The starting design is a nanobody of 121 residues, modelled against a largely helical face of an endonuclease domain-containing protein from Microbacteriaceae.

Target sequence: MVRFRLRRLGIGVRCQVTIGGVGRVDFVIGDCLILEADGGTHDGDGRHRDRVRDATAMALGFVTLRFDTAQILHDWPLVEAAVLAALDRGLHLSV

Starting nanobody: EVQLVESGGGLVQAGGFLRLSCELRGSTSDAYLTAWFRQAPGKEREFVAGMFSSGRSTEFVKGRFTISRDNAKSTVYLQMSSLKPEDTAIYFCARLDLDLVGGIVGVSVYWGRGTQVTVSS

Predicted starting complex, target first:
Amino acid sequence: MVRFRLRRLGIGVRCQVTIGGVGRVDFVIGDCLILEADGGTHDGDGRHRDRVRDATAMALGFVTLRFDTAQILHDWPLVEAAVLAALDRGLHLSV
Amino acid sequence: EVQLVESGGGLVQAGGFLRLSCELRGSTSDAYLTAWFRQAPGKEREFVAGMFSSGRSTEFVKGRFTISRDNAKSTVYLQMSSLKPEDTAIYFCARLDLDLVGGIVGVSVYWGRGTQVTVSS
Repeated sequence: MVRFRLRRLGIGVRCQVTIGGVGRVDFVIGDCLILEADGGTHDGDGRHRDRVRDATAMALGFVTLRFDTAQILHDWPLVEAAVLAALDRGLHLSV
Repeated sequence: EVQLVESGGGLVQAGGFLRLSCELRGSTSDAYLTAWFRQAPGKEREFVAGMFSSGRSTEFVKGRFTISRDNAKSTVYLQMSSLKPEDTAIYFCARLDLDLVGGIVGVSVYWGRGTQVTVSS
């Protein structure tokens, strides 16, 4: 669904992308915009891994946009609007 | 805090015209989208149109709805033309502010109360 809708904008979307040092991310939009669905598991080791992962991704030039899974399933128009705003700002483009 | 004040809804005959207004009150980000959504009874909320901080716009009701803004009044307008009964819905103004901090895009979402648009045949 995400891939199909973003394709209408003429912007590349890759799914289930493995990024060295970061791991697997749900989507990469354009050059460097990561889109993640977050299932709400943030306690203990999850929070530590998220911080390390985000720092590594930032060091590699990525920008991360996160939504919880309920937003993706039940409020997709809002998620799409936020992605469109990020694209308008150019957050998916490398230097 | 950020507040959105909607106006311009009402009852109109099919083929008619309405202009919805969304006034933004409060501070804002430099990267944002001010958008109109609508929700008809028994249906999911859908995106109607948006005005980006860049001045670009996008509309999903092709050829009938036009979004515009007046920055001096901090107001975004939805001009609706050739209205049809299926356009009947509650129309919501929303503001999405983006903040980039440490490689993470934070999204703050603000909603108006909504304004009813009813199109009679």

Residues are numbered sequentially along each chain, with no antibody scheme. The nanobody covers the target helix running from Pro77 to Arg89, resting its own Leu33, Phe47, Phe52, Leu96, Leu98 and Val107 on a surface rich in alanine. In CDR2, Ser54 makes a hydrogen bond and Arg56 a salt bridge to target Asp88. CDR3 reaches a neighbouring strand, where binder Gly103 and Val105 form backbone hydrogen bonds with target Thr64.

All structures here are computer models, and every effect on binding is predicted from them, not measured. Each mutant is built from and compared with the parent, meaning the best design so far, and its substitutions are kept only if it improves on that parent.

## Mutant 1

Is changing serine 54 to lysine, leucine 96 to lysine and glycine 103 to isoleucine harmful or helpful? Very harmful, the prediction suggests. No reliable binding position emerges. In the parent, Leu96 lies against target Leu78, Ala81 and Ala82, where burying a charge would probably be costly. The other substitutions alter hydrogen-bonding residues, however, so the blame cannot be assigned.

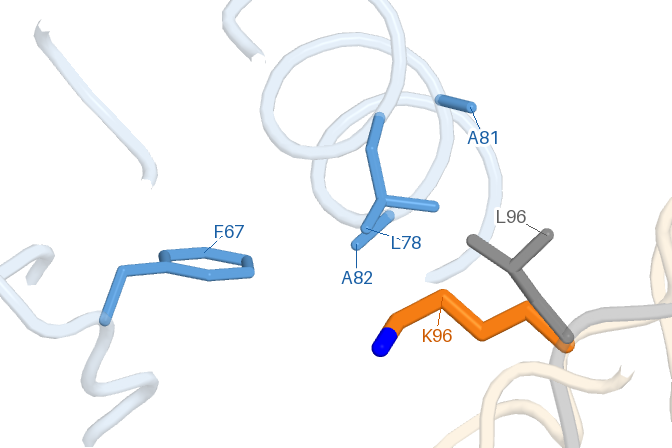
Leucine 96 to lysine, overlaid on the parent's pose near target Leu78, Ala81 and Ala82, with the old side chain gray, the new one orange and target residues blue. In every panel, a dashed line is a polar contact in that particular model; only those that persist from model to model count as bonds in the text.

## Mutant 2

Is the effect on affinity of phenylalanine 52 to tyrosine, leucine 96 to glutamine and leucine 100 to isoleucine positive, negative or null? Strongly negative, as computed. The nanobody cannot be placed with confidence. Two substitutions bring polar groups to largely nonpolar contacts on the target helix, and the third reshapes the side chain beside target Val63. Any could contribute.

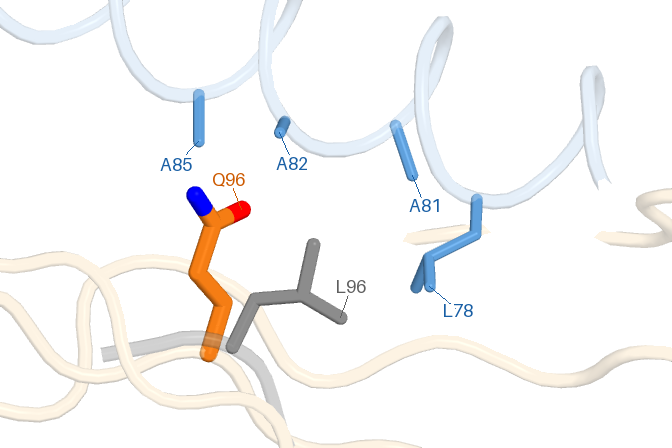
Leucine 96 to glutamine, overlaid on the parent's pose beside target Leu78, Ala81, Ala82 and Ala85.

## Mutant 3

Can you tell whether arginine 56 to isoleucine, glycine 103 to aspartate and isoleucine 104 to leucine together lose or gain affinity? They lose a great deal of predicted affinity. The pose is uncertain, but isoleucine cannot keep the salt bridge to target Asp88, and the new aspartate might be repelled by target Asp54.

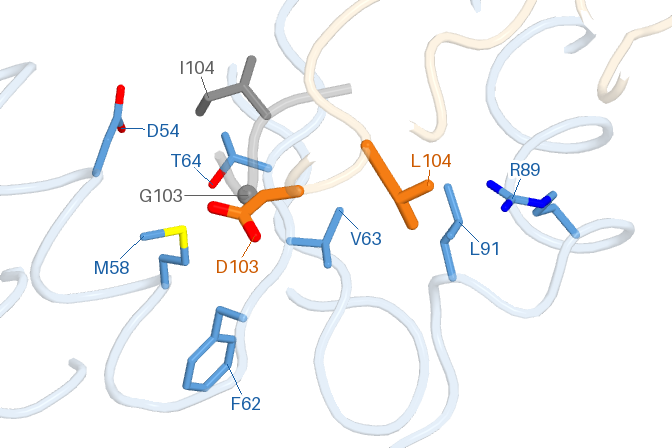
Glycine 103 to aspartate and isoleucine 104 to leucine, overlaid on the parent's pose near target Asp54, Met58 and Thr64.

## Mutant 4

Would a mutant with alanine 31 to glycine, serine 57 to threonine and threonine 58 to isoleucine bind better or worse than the parent? Better, by prediction, so all three carry forward. Binder position 31 gives up its contact with target Arg89, and position 57 still has no steady partner. Ile58 now reaches target Leu84, while binder Leu33, Phe47 and Phe60 pick up target Ala85, Glu80 and Leu9, respectively. Broader packing may explain the gain, though no single substitution can claim it.

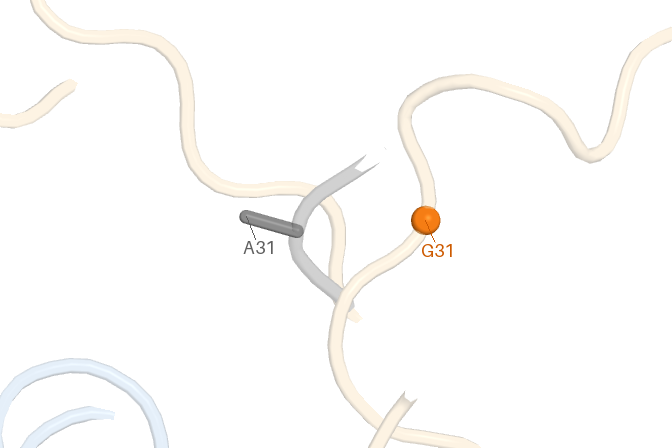
Alanine 31 to glycine, with the old binder overlaid on the new pose and no target residue close enough to draw.

## Mutant 5

How does glycine 103 to leucine affect this binder? The mutant is expected to fall far below the parent. Glycine bonded to the backbone of target Thr64, and replacing it with leucine is enough to leave no dependable pose. Leucine probably needs more room than this close approach between backbones allows.

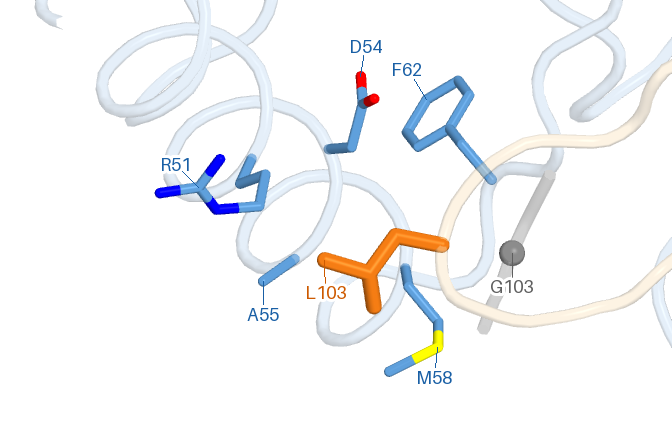
Glycine 103 to leucine, overlaid on the parent's pose near target Asp54, Ala55 and Met58.

## Mutant 6

Should phenylalanine 52 to leucine count as a gain of binding? No, it brings a large predicted loss. The ring touched target Leu84, Ala85 and Asp88, whereas leucine misses Leu84. Binder Leu33 also loses target Ala85, and the contact with target Glu80 passes from binder Phe47 to Phe60. In this parent, the smaller side chain seems to unsettle the surrounding packing.

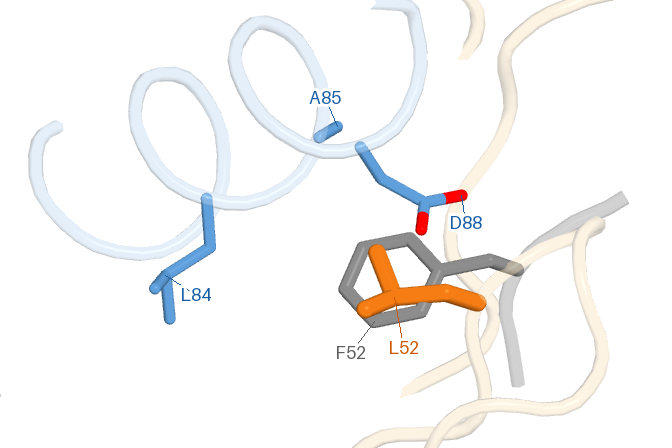
Phenylalanine 52 to leucine beside target Leu84, Ala85 and Asp88.

## Mutant 7

Does phenylalanine 52 to tryptophan help or harm? It does considerable harm to modelled binding. Tryptophan still covers target Leu84, Ala85 and Asp88, but binder Ser54 loses its hydrogen bond to that aspartate. The larger ring may push its neighbour out of position.

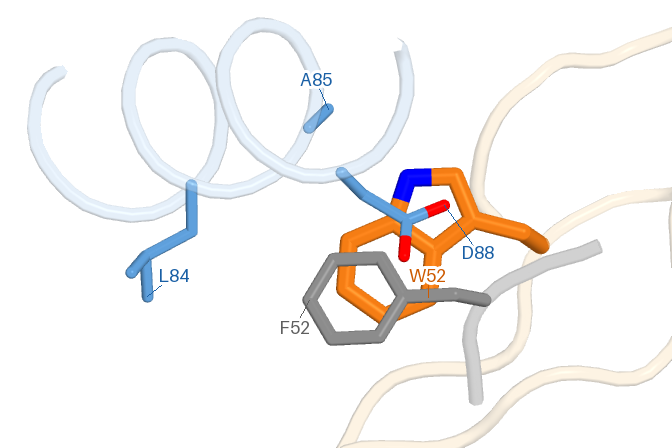
Phenylalanine 52 to tryptophan beside target Leu84, Ala85 and Asp88.

## Mutant 8

Do phenylalanine 52 to histidine, isoleucine 104 to threonine and valine 109 to isoleucine have a positive, negative or null effect? The computed effect is sharply negative. No trustworthy pose is available to explain it. Histidine and threonine make two packing residues more polar, while isoleucine adds bulk beside target Leu78, and these effects cannot be separated.

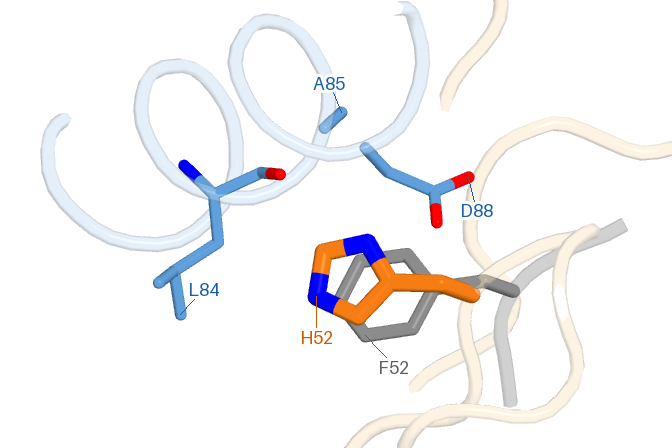
Phenylalanine 52 to histidine near target Leu84, Ala85 and Asp88.

## Mutant 9

Does the nanobody lose or gain affinity with valine 105 to lysine? It is predicted to lose heavily. Valine sat among target Val63, Thr64, Leu65 and Leu91 while bonding to the Thr64 backbone, and the mutant has no clear placement. A long, charged side chain probably fits poorly in this hydrophobic patch.

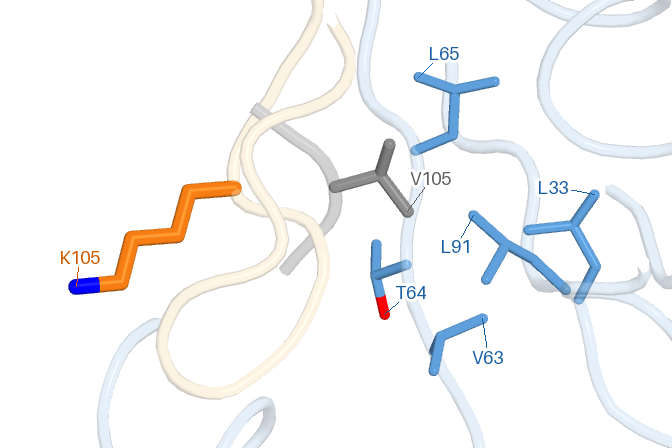
Valine 105 to lysine, overlaid on the parent's pose among target Leu33, Val63, Leu65 and Leu91.

## Mutant 10

Would the mutant with tyrosine 32 to aspartate bind the target more or less tightly than the parent does? More tightly, the models predict, and this mutant becomes the parent. The CDR1 tyrosine lay against target Ala85, Asp88 and Arg89. Aspartate trades that packing for a salt bridge with the same arginine, suggesting that a complementary charge is worth more here than a broad aromatic surface.

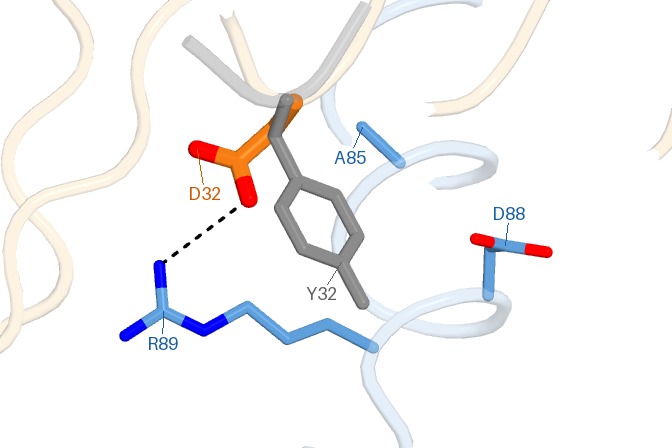
Tyrosine 32 to aspartate beside target Ala85, Asp88 and Arg89.

## Mutant 11

How does a mutant with phenylalanine 52 to tyrosine, serine 53 to glycine and leucine 96 to tryptophan compare with the parent? Its predicted binding is much weaker. Binder Ser53 only grazed target Asp88, but glycine could loosen CDR2, and tryptophan could crowd target Ala81 and Ala82. With the pose unresolved, these remain guesses.

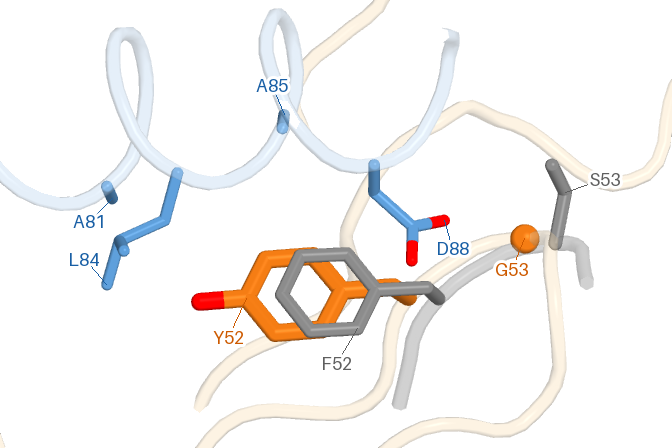
Phenylalanine 52 to tyrosine and serine 53 to glycine near target Ala81, Leu84, Ala85 and Asp88.

## Mutant 12

Is phenylalanine 52 to leucine a gain-of-binding substitution in the parent carrying Asp32? No, predicted binding is about unchanged, and phenylalanine stays. Leucine again keeps target Ala85 and Asp88 but misses Leu84, while binder Leu33 and Phe47 lose target Ala85 and Leu84, respectively. The contacts do not explain why this was so costly in mutant 6. Perhaps the new salt bridge makes the interface more forgiving.

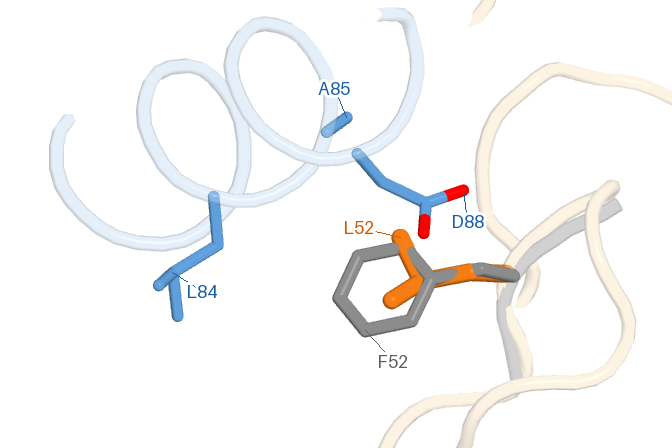
Phenylalanine 52 to leucine, with target Leu84, Ala85 and Asp88.

## Mutant 13

Is it harmful or helpful to combine leucine 96 to valine, leucine 100 to glutamine and isoleucine 104 to valine? Harmful, according to the models. Binder Val96 keeps target Ala81 but falls short of Leu78 and Ala82. Binder Gln100 merely brushes target Val63, while Val104 still meets target Asp54.

Elsewhere, a salt bridge forms between binder Glu44 and target Arg5, one breaks between binder Arg45 and target Asp75, and more helix contacts slip. Thinner hydrophobic packing is a plausible cause.

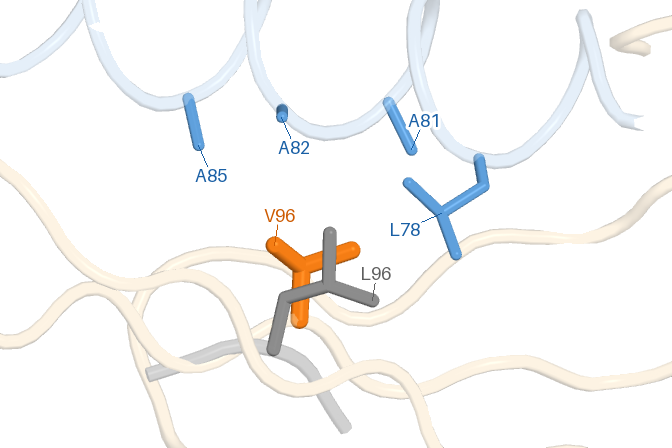
Leucine 96 to valine beside target Leu78, Ala81, Ala82 and Ala85.

## Mutant 14

Is the combined effect of glycine 102 to leucine, glycine 103 to alanine and valine 105 to isoleucine positive, negative or null? Positive for predicted affinity, and all three enter the parent. Binder Gly102 hardly reached target Met58, but leucine rests against it. Ala103 adds contacts with target Met58 and Val63, while Ile105 retains target Thr64, Leu65 and Leu91 but gives up Val63.

The backbone bonds to target Thr64 survive. The likely benefit is extra nonpolar contact around an intact strand pairing, although each substitution's share is unknown.

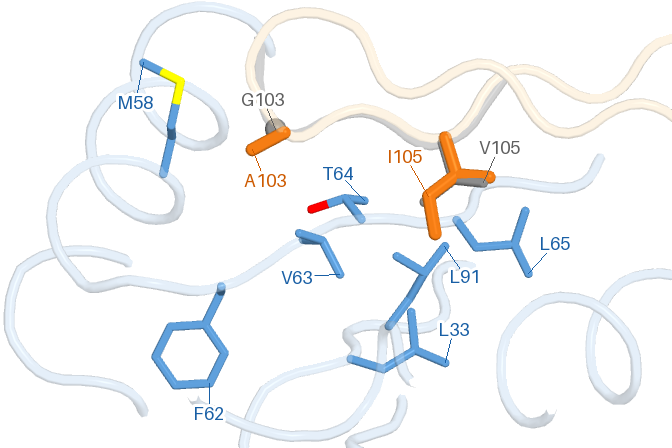
Valine 105 to isoleucine and glycine 103 to alanine among target Met58, Val63, Thr64, Leu65 and Leu91.

## Mutant 15

Is affinity lost or gained with alanine 103 to valine, isoleucine 105 to threonine and valine 109 to glutamate? Much of the computed affinity is lost. Binder Val103 shifts to target Asp54 and Ala55, Thr105 only skims target Thr64 and Arg66, and neither keeps its backbone bond. Binder Glu109 still meets target Leu78, setting a charge against a nonpolar side chain. The broken strand pairing probably matters, whichever substitution causes it.

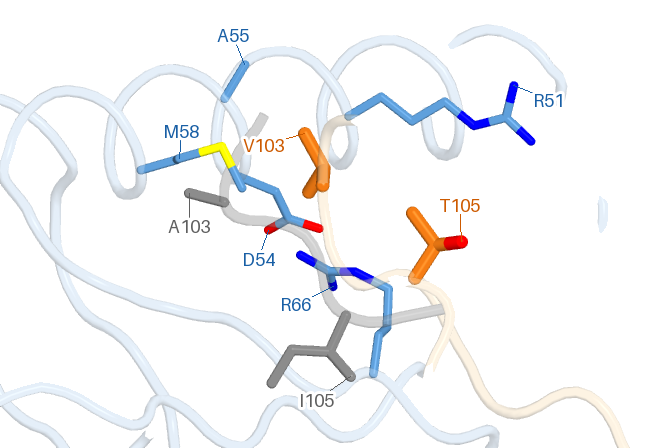
Isoleucine 105 to threonine and alanine 103 to valine near target Asp54, Ala55 and Arg66, with the old binder overlaid on the new pose.

## Mutant 16

Would the nanobody bind better or worse with leucine 98 to glutamate, leucine 100 to tryptophan and alanine 103 to methionine? Far worse, the models predict. No convincing pose remains. Binder Leu98 covered target Ala85 and Ala86, which offer a charge little compensation, and the two bulkier residues may overfill the space around target Val63.

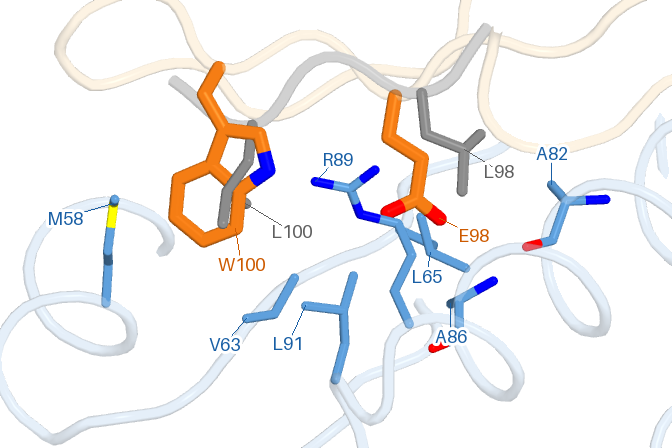
Leucine 98 to glutamate and leucine 100 to tryptophan near target Val63, Ala86, Arg89 and Leu91.

## Mutant 17

How do serine 54 to histidine, isoleucine 58 to leucine and leucine 96 to tryptophan affect the binder? It is expected to underperform the parent by a wide margin. Its placement becomes doubtful. Binder Ile58 was by now scarcely touching target Leu84, so likelier causes are a disturbed hydrogen bond to target Asp88 or excess bulk at binder position 96.

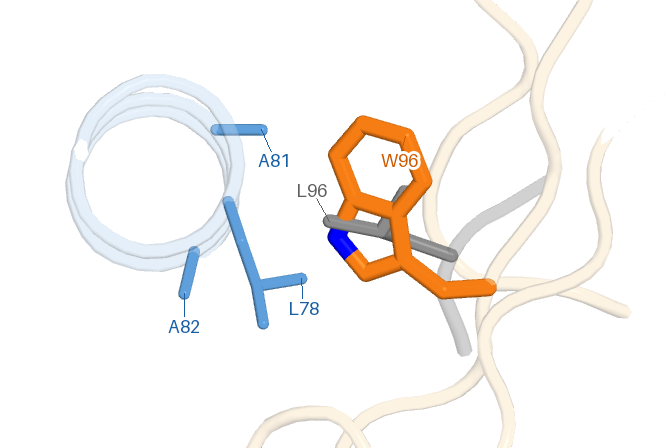
Leucine 96 to tryptophan beside target Leu78, Ala81 and Ala82.

## Mutant 18

Should phenylalanine 52 to tyrosine, on its own, be considered a gain of binding? No, predicted binding weakens. Both rings touch target Leu84, Ala85 and Asp88, so the contacts offer no explanation. The added hydroxyl may be partly buried without a good partner.

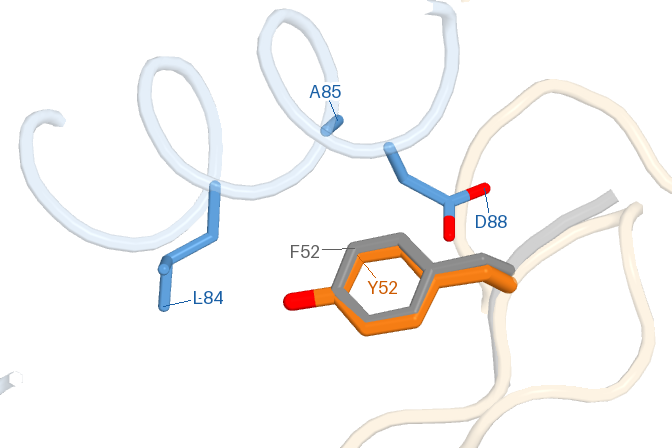
Phenylalanine 52 to tyrosine beside target Leu84, Ala85 and Asp88.

## Mutant 19

Are serine 54 to threonine, leucine 102 to tyrosine and valine 109 to aspartate harmful or helpful together? Harmful, by prediction. They keep their respective target partners, Asp88, Met58 and Leu78. Binder Leu98 gains packing against target Arg89, and binder Phe47 loses target Glu80. These shifts reveal little, though aspartate seems a poor match for a leucine surface.

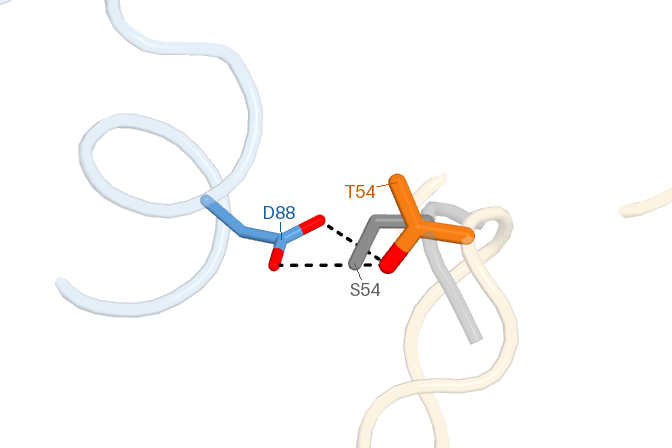
Serine 54 to threonine beside target Asp88.

## What this target wants

The best design is mutant 14, predicted to bind far better than the start and modelled with a confident interface. It carries Gly31, Thr57 and Ile58 from mutant 4, Asp32 from mutant 10, and its own Leu102, Ala103 and Ile105.

Final nanobody: EVQLVESGGGLVQAGGFLRLSCELRGSTSDGDLTAWFRQAPGKEREFVAGMFSSGRTIEFVKGRFTISRDNAKSTVYLQMSSLKPEDTAIYFCARLDLDLVLAIIGVSVYWGRGTQVTVSS

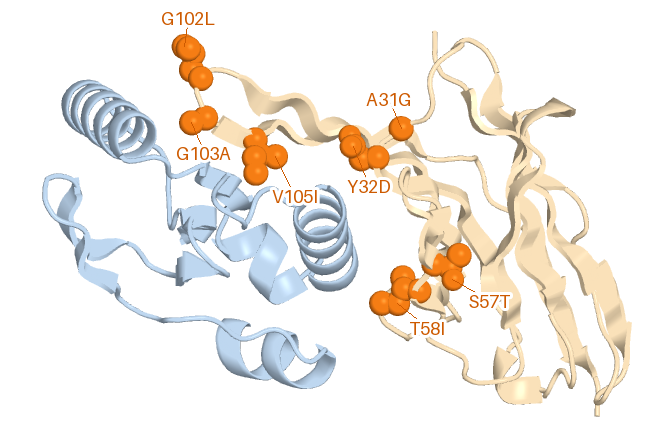
The final complex, with the target pale blue, the binder pale orange and side chains that differ from the start as orange spheres.

Along the target's alanine-rich helix, the predictions favor a close-fitting hydrophobic cover, supplied by binder Leu33, Phe47, Phe52, Leu96, Leu98, Val107 and Val109. At position 52, nothing tried beats phenylalanine: tyrosine and tryptophan fall short, and leucine matches it in only one of two parents. At the helix's charged end, they favor complementary partners, with binder Asp32 facing target Arg89, and binder Ser54 and Arg56 facing target Asp88.

At the strand, the predictions favor a CDR3 that keeps its backbone paired with target Thr64. That goes with a small residue at binder position 103, valine or isoleucine at 105, and nonpolar contact from positions 100 and 102 to target Val63 and Met58.

The clearest things to avoid there are leucine at binder position 103 and lysine at 105, each predicted to be very damaging alone. The predictions also lean against polar or differently sized residues at 96 and acidic ones at 98 and 109, although that evidence comes only from combined substitutions.